The surface that the binder covered on its target, a baseplate protein, had two parts: a cluster of helices and an extended loop near the end of the chain.

Target sequence: MSDLEIKIKNDNGELVVKECKSLTVRDYRNYLIMQDELAKGDDPEHVKLDKQLTFMASLFEGLTVDMLYDKYNMYELNNALANLYVKLIGGEPEDPKETT

Starting design, a 90-residue minibinder: SLAKVEIELKDDGILDIRITLKGTGEELRLELDQKEMSENQMGAALFKFRQHAFVVLKKHYPDFAGVRMVLERKSNGALDVVIEIFRRRQ

The predicted pose of the binder on its target:
């Protein structure tokens, strides 16, 4: 089991936990492909969003793109994606910056 | 480090985010106006800004690995932005 979980409401309005599958080299490859497509970079914003949500849904069993679109606001989605991408990025963070 | 990151809460309640690339001096800037923007609008703005920062940093730095930007409301109601820039090991 991966060390990443997200919380999201189901169709009954109940908050459920979805667990990220064990990430594979193929998942990393797919992440790199997605990031390259985003970086080419004149896609409309909704296409950039579609690509990222499709990738995210592929990593969590029982998670669909419709759930992400319909059960999160952008605040929740942004944070969930950011935490997922950290698991794929590798490397070391520079000193984090916070609001002063 | 690859870039200078400055996050300031101005007196008027605006969060001013600036990322300055050290090699070129190029500046990426985002203002989040807490009085005029909903939480959802601020999330969307940060989402777009992160995508833009990723593209710019990737173009300029071969060891750039990624960037994390999150918007969090603290328990005291204050808004916080955390930005982390990641580098690949050599």
């Amino acid at each position: 089991m991966s060390d990443l979980e997200i919380k999201i409401k189901n169709d009954n309005g109940e908050l459920v936990v979805k667990e990220c599958k064990s990430l594979t080299v193929r998942d990393y490859r797919n992440y790199l492909i997605m990031q390259d497509e985003l970086a080419k970079g004149d896609d409309p914003e909704h296409v950039k969003l579609d690509k990222q949500l499709t990738f995210m849904a592929s990593l969590f069993e029982g998670l669909t793109v419709d759930m992400l679109y319909d059960k999160y606001n952008m605040y929740e989605l942004n944070n969930a994606l950011a935490n997922l991408y950290v698991k794929l990025i590798g490397g070391e963070p520079e000193d984090p910056k916070e609001t002063t | 480090s690859l870039a200078k990151v400055e996050i300031e809460l101005k007196d008027d309640g605006i969060l001013d985010i600036r990322i300055t690339l050290k090699g070129t001096g190029e500046e990426l800037r985002l203002e989040l106006d807490q009085k005029e923007m909903s939480e959802n609008q601020m999330g969307a703005a940060l989402f777009k800004f992160r995508q833009h920062a990723f593209v710019v940093l990737k173009k300029h730095y071969p060891d750039f690995a990624g960037v994390r930007m999150v918007l969090e409301r603290k328990s005291n109601g204050a808004l916080d932005v955390v930005i982390e820039i990641f580098r690949r090991r050599q």

The binder's helix 1 lay against the target's helices, with Phe47 among target Leu49, Met74 and Leu81. Strand 4 ran past target Tyr75 and Asn79, while strand 5 paired backbone to backbone with the target loop from Glu92 to Thr99.

Every structure and effect described here was computed, and none was measured. Each candidate was built on, and compared with, the best design so far, called the parent sequence.

## Candidate 1

With the parent sequence as the baseline, Gln51Arg plus Val67Ala lowered predicted affinity. On helix 1, Gln51 had only grazed target Gln52. The arginine reached Leu38 and formed a salt bridge with Glu45, but also approached the target's like-charged Lys48. On strand 4, alanine lost valine's faint touch on target Ile89. Either substitution could have been responsible.

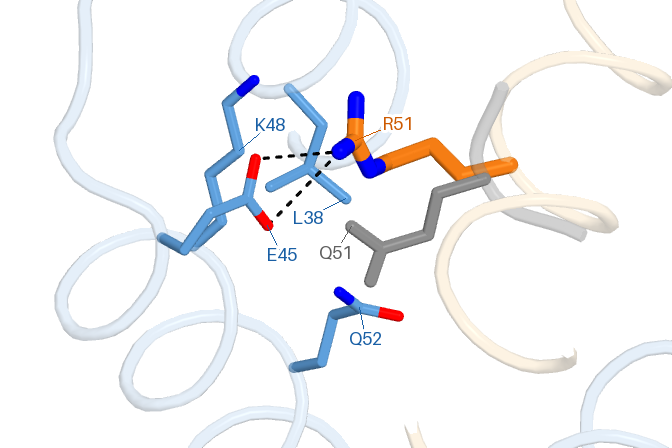
Gln51Arg near target Leu38, Glu45, Lys48 and Gln52, with the old side chain gray, the new one orange and target residues blue. Dashes in these pictures mark polar contacts in a single prediction; the text counts only contacts that most of the models share.

## Candidate 2

Arg68Ala appeared to impair modelled binding. This strand 4 arginine had hydrogen-bonded to target Asn83 and rested against Val86, whereas alanine reached only Ala82. A long side chain with a polar tip probably suited this spot because it could do both jobs.

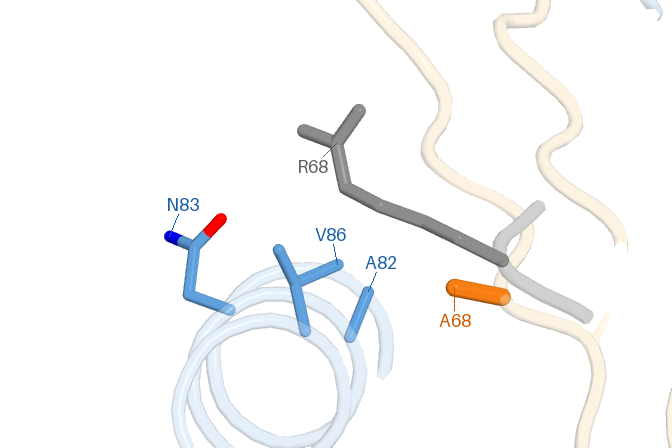
Arg68Ala beside target Ala82, Asn83 and Val86.

## Candidate 3

Next came Leu79His with Ile83Glu, both on strand 5: predicted binding deteriorated. Histidine merely brushed target Tyr75, where leucine had made no lasting contact. Position 83 lost its backbone pairing with target Lys97, and the binder's Val5 and Ile7 also let go of that lysine. A loosened grip on the loop may explain the decline.

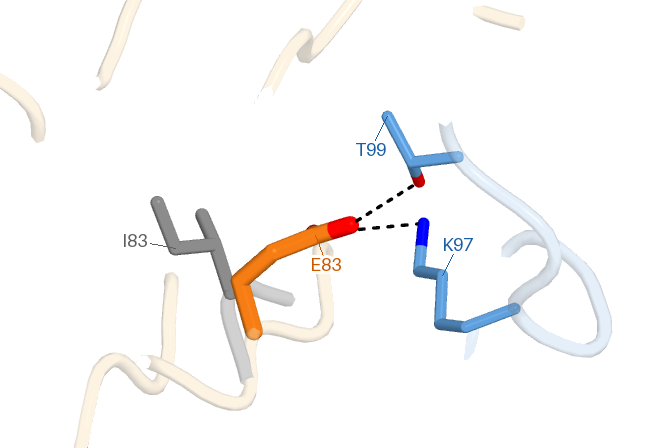
Ile83Glu with target Lys97 and Thr99.

## Candidate 4

Taken alone, the Leu46Val variant was predicted to bind more tightly, and it became the parent sequence. Both side chains on helix 1 only skimmed target Asn78, so local contacts did not explain the gain. Elsewhere, the binder's Ser1 and Glu39 gained hydrogen bonds to target Glu94 and Asn73, respectively, although Val81 lost its pairing with target Thr99.

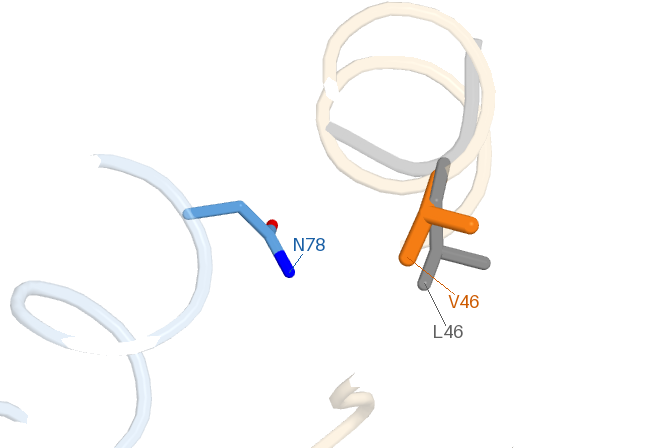
Leu46Val next to target Asn78.

## Candidate 5

Applied to this binder, Gly43Tyr was predicted to be highly detrimental. The helix 1 glycine had sat close to target Met74, Tyr75 and Asn78. Tyrosine packed against the first two, but the binder's Glu39 and Asn40 lost their hydrogen bonds to the target. The ring probably wedged apart surfaces that glycine had allowed to meet.

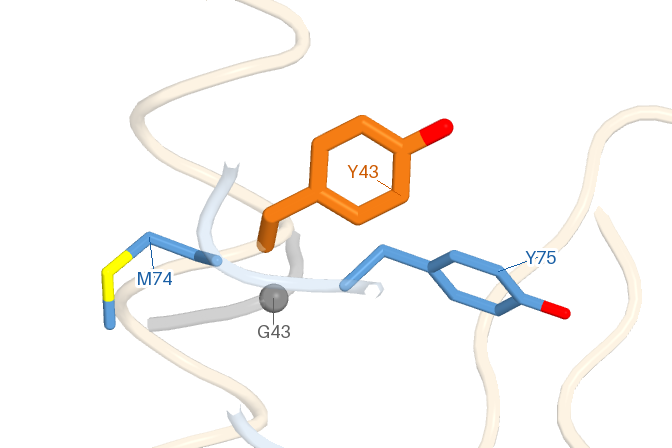
Gly43Tyr against target Met74 and Tyr75.

## Candidate 6

Versus the parent sequence, Ala65Leu with Arg87Trp bound better in the prediction, and both were carried forward. On strand 5, tryptophan kept the backbone pairing with target Glu92 and the packing against Glu94, and added a hydrogen bond to Glu94. Leucine on strand 4, like alanine, made only glancing contact around target Ile89. The new bond may have helped, but neither substitution was tested alone.

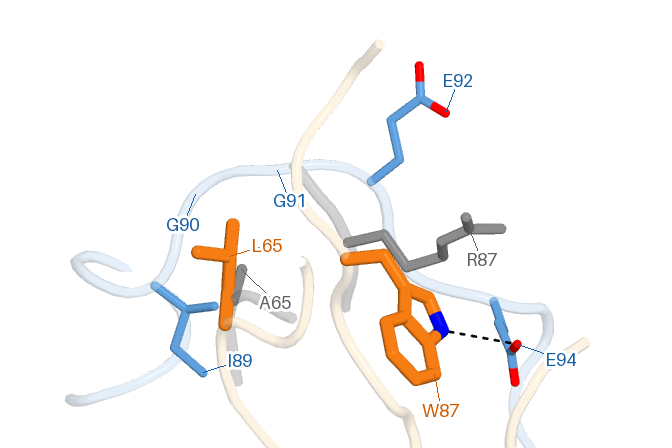
Arg87Trp and Ala65Leu along target Ile89, Gly90, Gly91, Glu92 and Glu94.

## Candidate 7

Val55Gln together with Arg73Leu raised predicted affinity, giving a new parent sequence. On helix 1, glutamine preserved valine's contact with target Ala39, and its amide reached the backbone of Leu38. On strand 4, Leu73 settled against target Tyr75 and made a backbone hydrogen bond to it, where arginine had hardly made contact. The binder's Val81 also regained its pairing with target Thr99. The credit could not be divided.

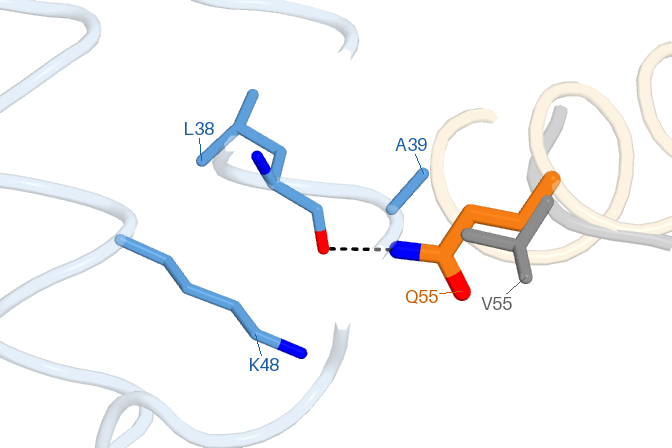
Val55Gln near target Leu38, Ala39 and Lys48.

## Candidate 8

Arg50Gln appeared to impair computed binding severely. Both residues hydrogen-bonded from helix 1 to target Asn78, and only a distant contact, between binder Arg89 and target Gly91, disappeared. Arginine's length or charge may have mattered, but the contacts did not account for so large a drop.

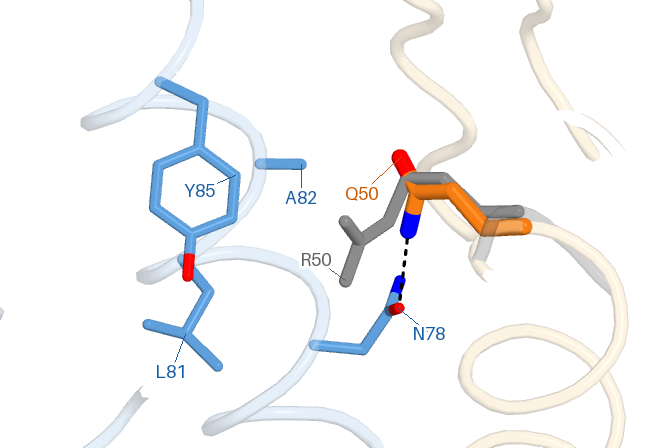
Arg50Gln among target Asn78, Leu81, Ala82 and Tyr85.

## Candidate 9

Arg68Leu was combined with Val81Pro: predicted binding deteriorated sharply, and the complex could not be modelled reliably. Leucine could not supply Arg68's hydrogen bond to target Asn83. Proline lacks a backbone NH, which could have disrupted the pairing of strand 5 with target Thr99. Both explanations remained inferences from the parent sequence's structure.

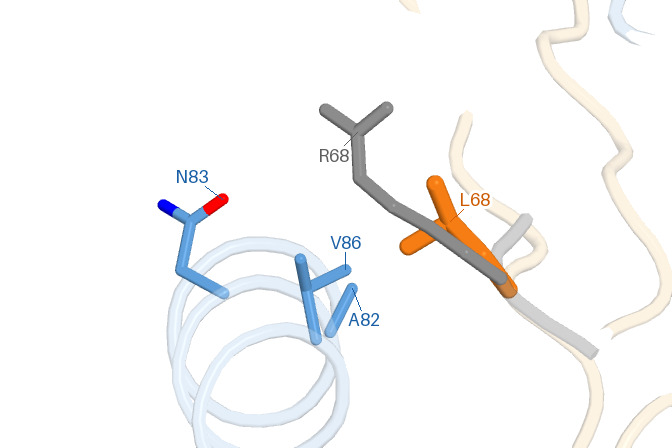
Arg68Leu with target Ala82, Asn83 and Val86.

## Candidate 10

The variant carrying Arg50Val and Ile83Trp was expected to bind far less tightly, and its placement on the target was uncertain. Valine had no polar group to replace Arg50's hydrogen bond to target Asn78. Tryptophan put a bulky ring where strand 5 had paired with target Lys97. Their separate costs were unknown.

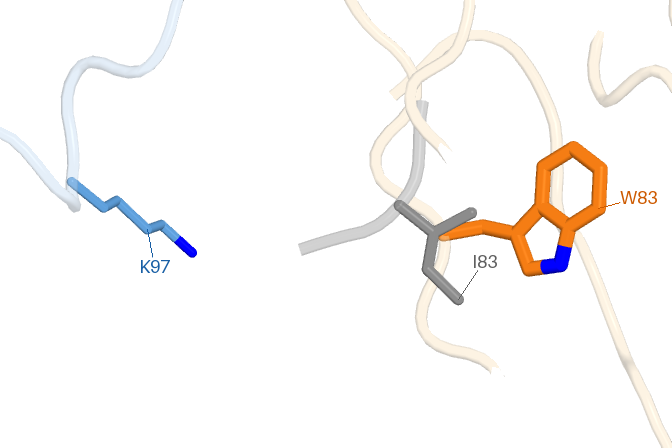
Ile83Trp beside target Lys97.

## Candidate 11

Glu72Lys was predicted to be detrimental to binding. Either side chain on strand 4 made only marginal contact with target Tyr75, so the charge reversal had no clear local consequence. The binder's Val81 did lose its backbone pairing with target Thr99, but that had also happened with the favorable Leu46Val, leaving the cause unclear.

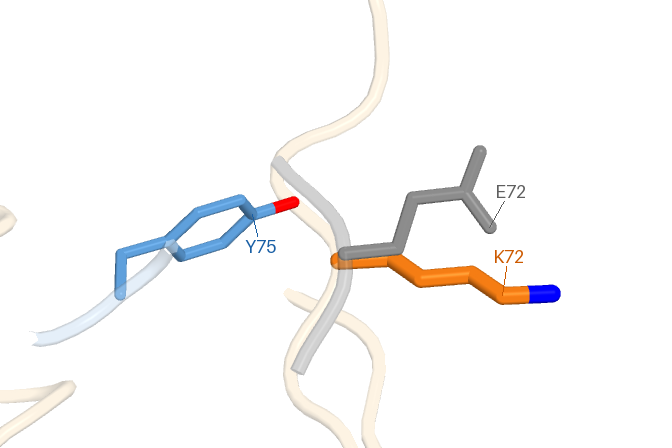
Glu72Lys near target Tyr75.

## Candidate 12

Leu15Glu bound better in the computed comparison and became the parent sequence. Leucine on strand 2 had simply leaned on target Thr99. Glutamate kept that contact and added a hydrogen bond, plausibly a better match for a polar threonine. Elsewhere, binder Leu79 took up packing against target Tyr75 as Leu73 withdrew, and binder Arg50 reached target Ala82.

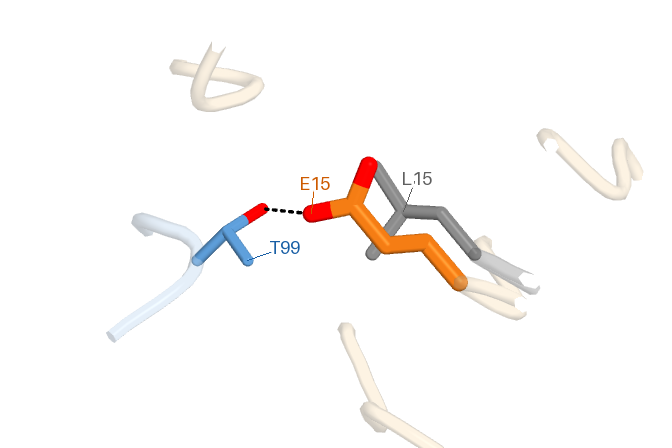
Leu15Glu against target Thr99.

## Candidate 13

Phe47Thr with Gln51Leu, both on helix 1, greatly lowered predicted affinity. The phenylalanine had nestled among target Leu49, Met74, Asn78 and Leu81, while threonine offered only a hydrogen bond to Asn78. Leu51 still touched target Gln52 but could not hydrogen-bond to it as Gln51 had. Emptying the largely hydrophobic pocket seemed the likelier cause, though it was not isolated.

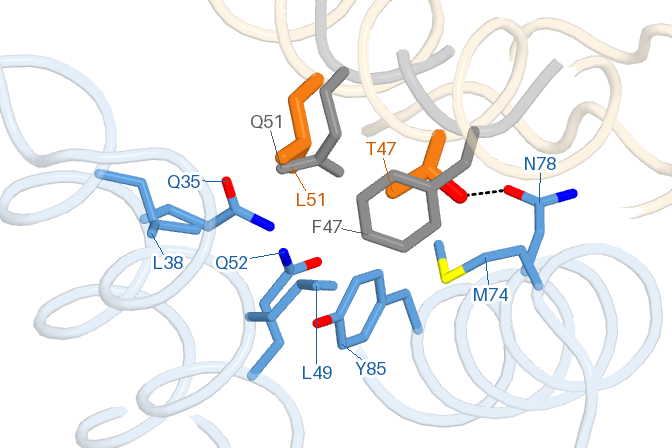
Phe47Thr and Gln51Leu among target Leu49, Gln52, Met74 and Asn78.

## Candidate 14

Ile83Phe appeared to weaken modelled binding. The backbone pairing of strand 5 with target Lys97 survived, so the contacts offered no explanation. Isoleucine's branched side chain favors a strand conformation, which might be why glutamate, tryptophan and phenylalanine here all featured in poorer candidates.

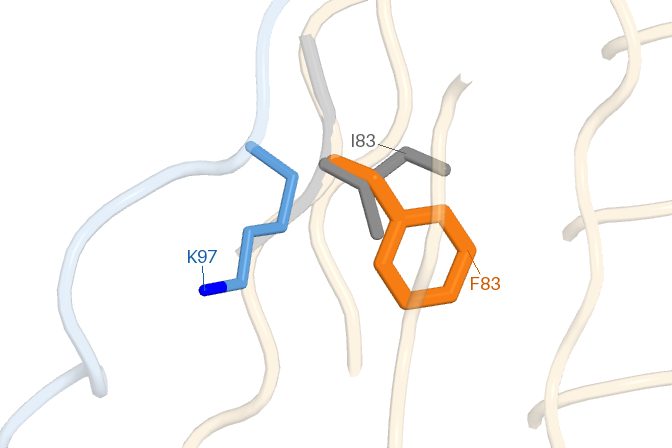
Ile83Phe next to target Lys97.

## Candidate 15

Then came Phe86Arg: predicted binding fell steeply. From strand 5, the ring had covered a hydrophobic patch formed by target Val86, Ile89 and Pro93. Arginine retained the latter two and hydrogen-bonded to the backbone of Gly91, but lost Val86. A flexible, charged side chain was probably a poor cover for this nonpolar surface.

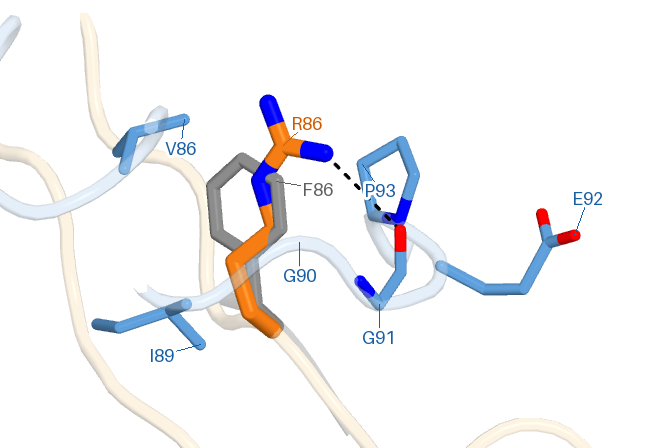
Phe86Arg over target Val86, Ile89, Gly91 and Pro93.

## Candidate 16

The variant with Leu65Glu and Glu84Asp was expected to bind much less tightly. Leu65 had by now settled against target Ile89, and glutamate kept that contact while bringing a charge to a hydrophobic neighbor. On strand 5, the shorter Asp84 met target Pro93 instead of Pro96, and binder Trp87 lost its pairing with target Glu92. Either substitution might have unsettled the loop.

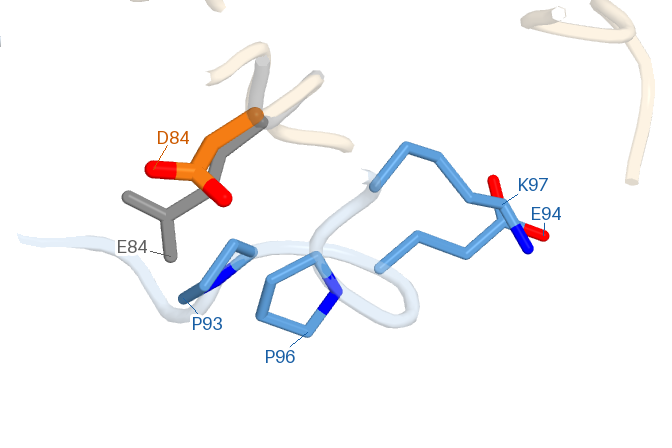
Glu84Asp near target Pro93, Glu94, Pro96 and Lys97.

## Candidate 17

Asp80Asn together with Arg89Gly was predicted to be strongly detrimental. Asparagine on strand 5 lost aspartate's contact with target Thr99. In the binder's terminal loop, glycine gave up arginine's packing against target Gly91 and Glu92 and its salt bridge to Glu92. Binder Trp87 also came unpaired from that glutamate, suggesting that the strand pairing had frayed.

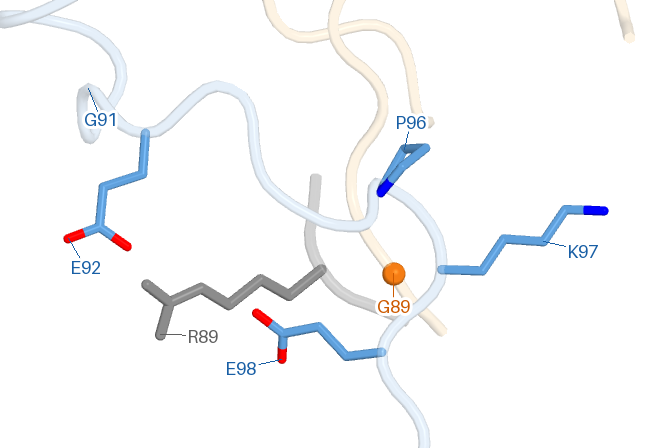
Arg89Gly with target Gly91, Glu92, Pro96, Lys97 and Glu98.

## Candidate 18

Ile7Gln with Leu65Ala bound far worse in the prediction, which yielded no dependable arrangement of the complex. Ile7 on strand 1 had supported target Lys97, Glu98 and Thr99, and Leu65 had rested on target Ile89. Alanine at 65 had been tolerated in earlier designs, so suspicion fell on the polar glutamine, although it was never tried alone.

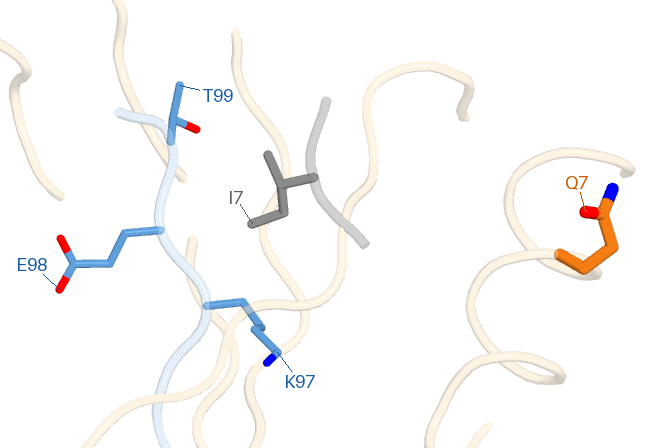
Ile7Gln laid onto the earlier design's pose, beside target Lys97, Glu98 and Thr99.

## What the target wanted

The best design overall was candidate 12, which carried Leu15Glu, Leu46Val, Val55Gln, Ala65Leu, Arg73Leu and Arg87Trp. It was predicted to bind far better than the starting design, with a confidently modelled interface.

Final sequence: SLAKVEIELKDDGIEDIRITLKGTGEELRLELDQKEMSENQMGAAVFKFRQHAFQVLKKHYPDFLGVRMVLELKSNGALDVVIEIFWRRQ

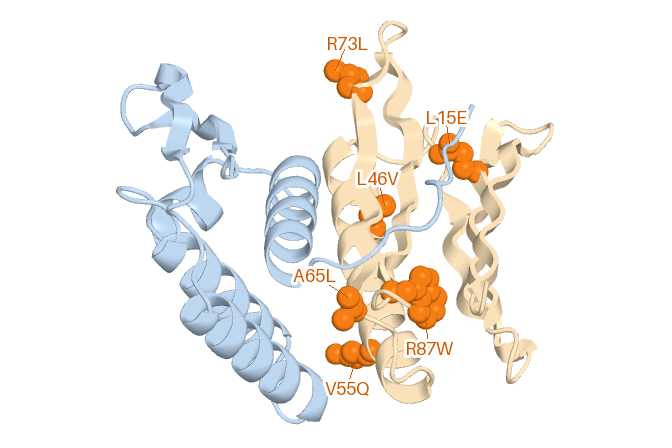
The final complex, with the target pale blue, the binder pale orange and side chains that differ from the start as orange spheres.

Against the target's helices, the predictions favored aromatic rings at binder positions 47 and 86, the first beside target Leu49, Met74 and Leu81 and the second over Val86, Ile89 and Pro93. They also favored arginines at binder positions 50 and 68, reaching target Asn78 and Asn83, and the small glycine at 43. Evidence for Phe47 came only from a paired substitution.

Along the target's loop, they favored an unbroken backbone pairing through binder residues 81, 83, 85 and 87, with isoleucine at 83 and a glutamate at 15 to hydrogen-bond with target Thr99. Paired substitutions gave more tentative support to hydrophobic binder residues at 7 and 65, tryptophan at 87 and arginine at 89 facing target Glu92.

The changes to avoid, by these predictions, were bulk at binder position 43, a positive charge at 72 or 86, shortening of the arginines at 50 and 68, and probably proline in strand 5.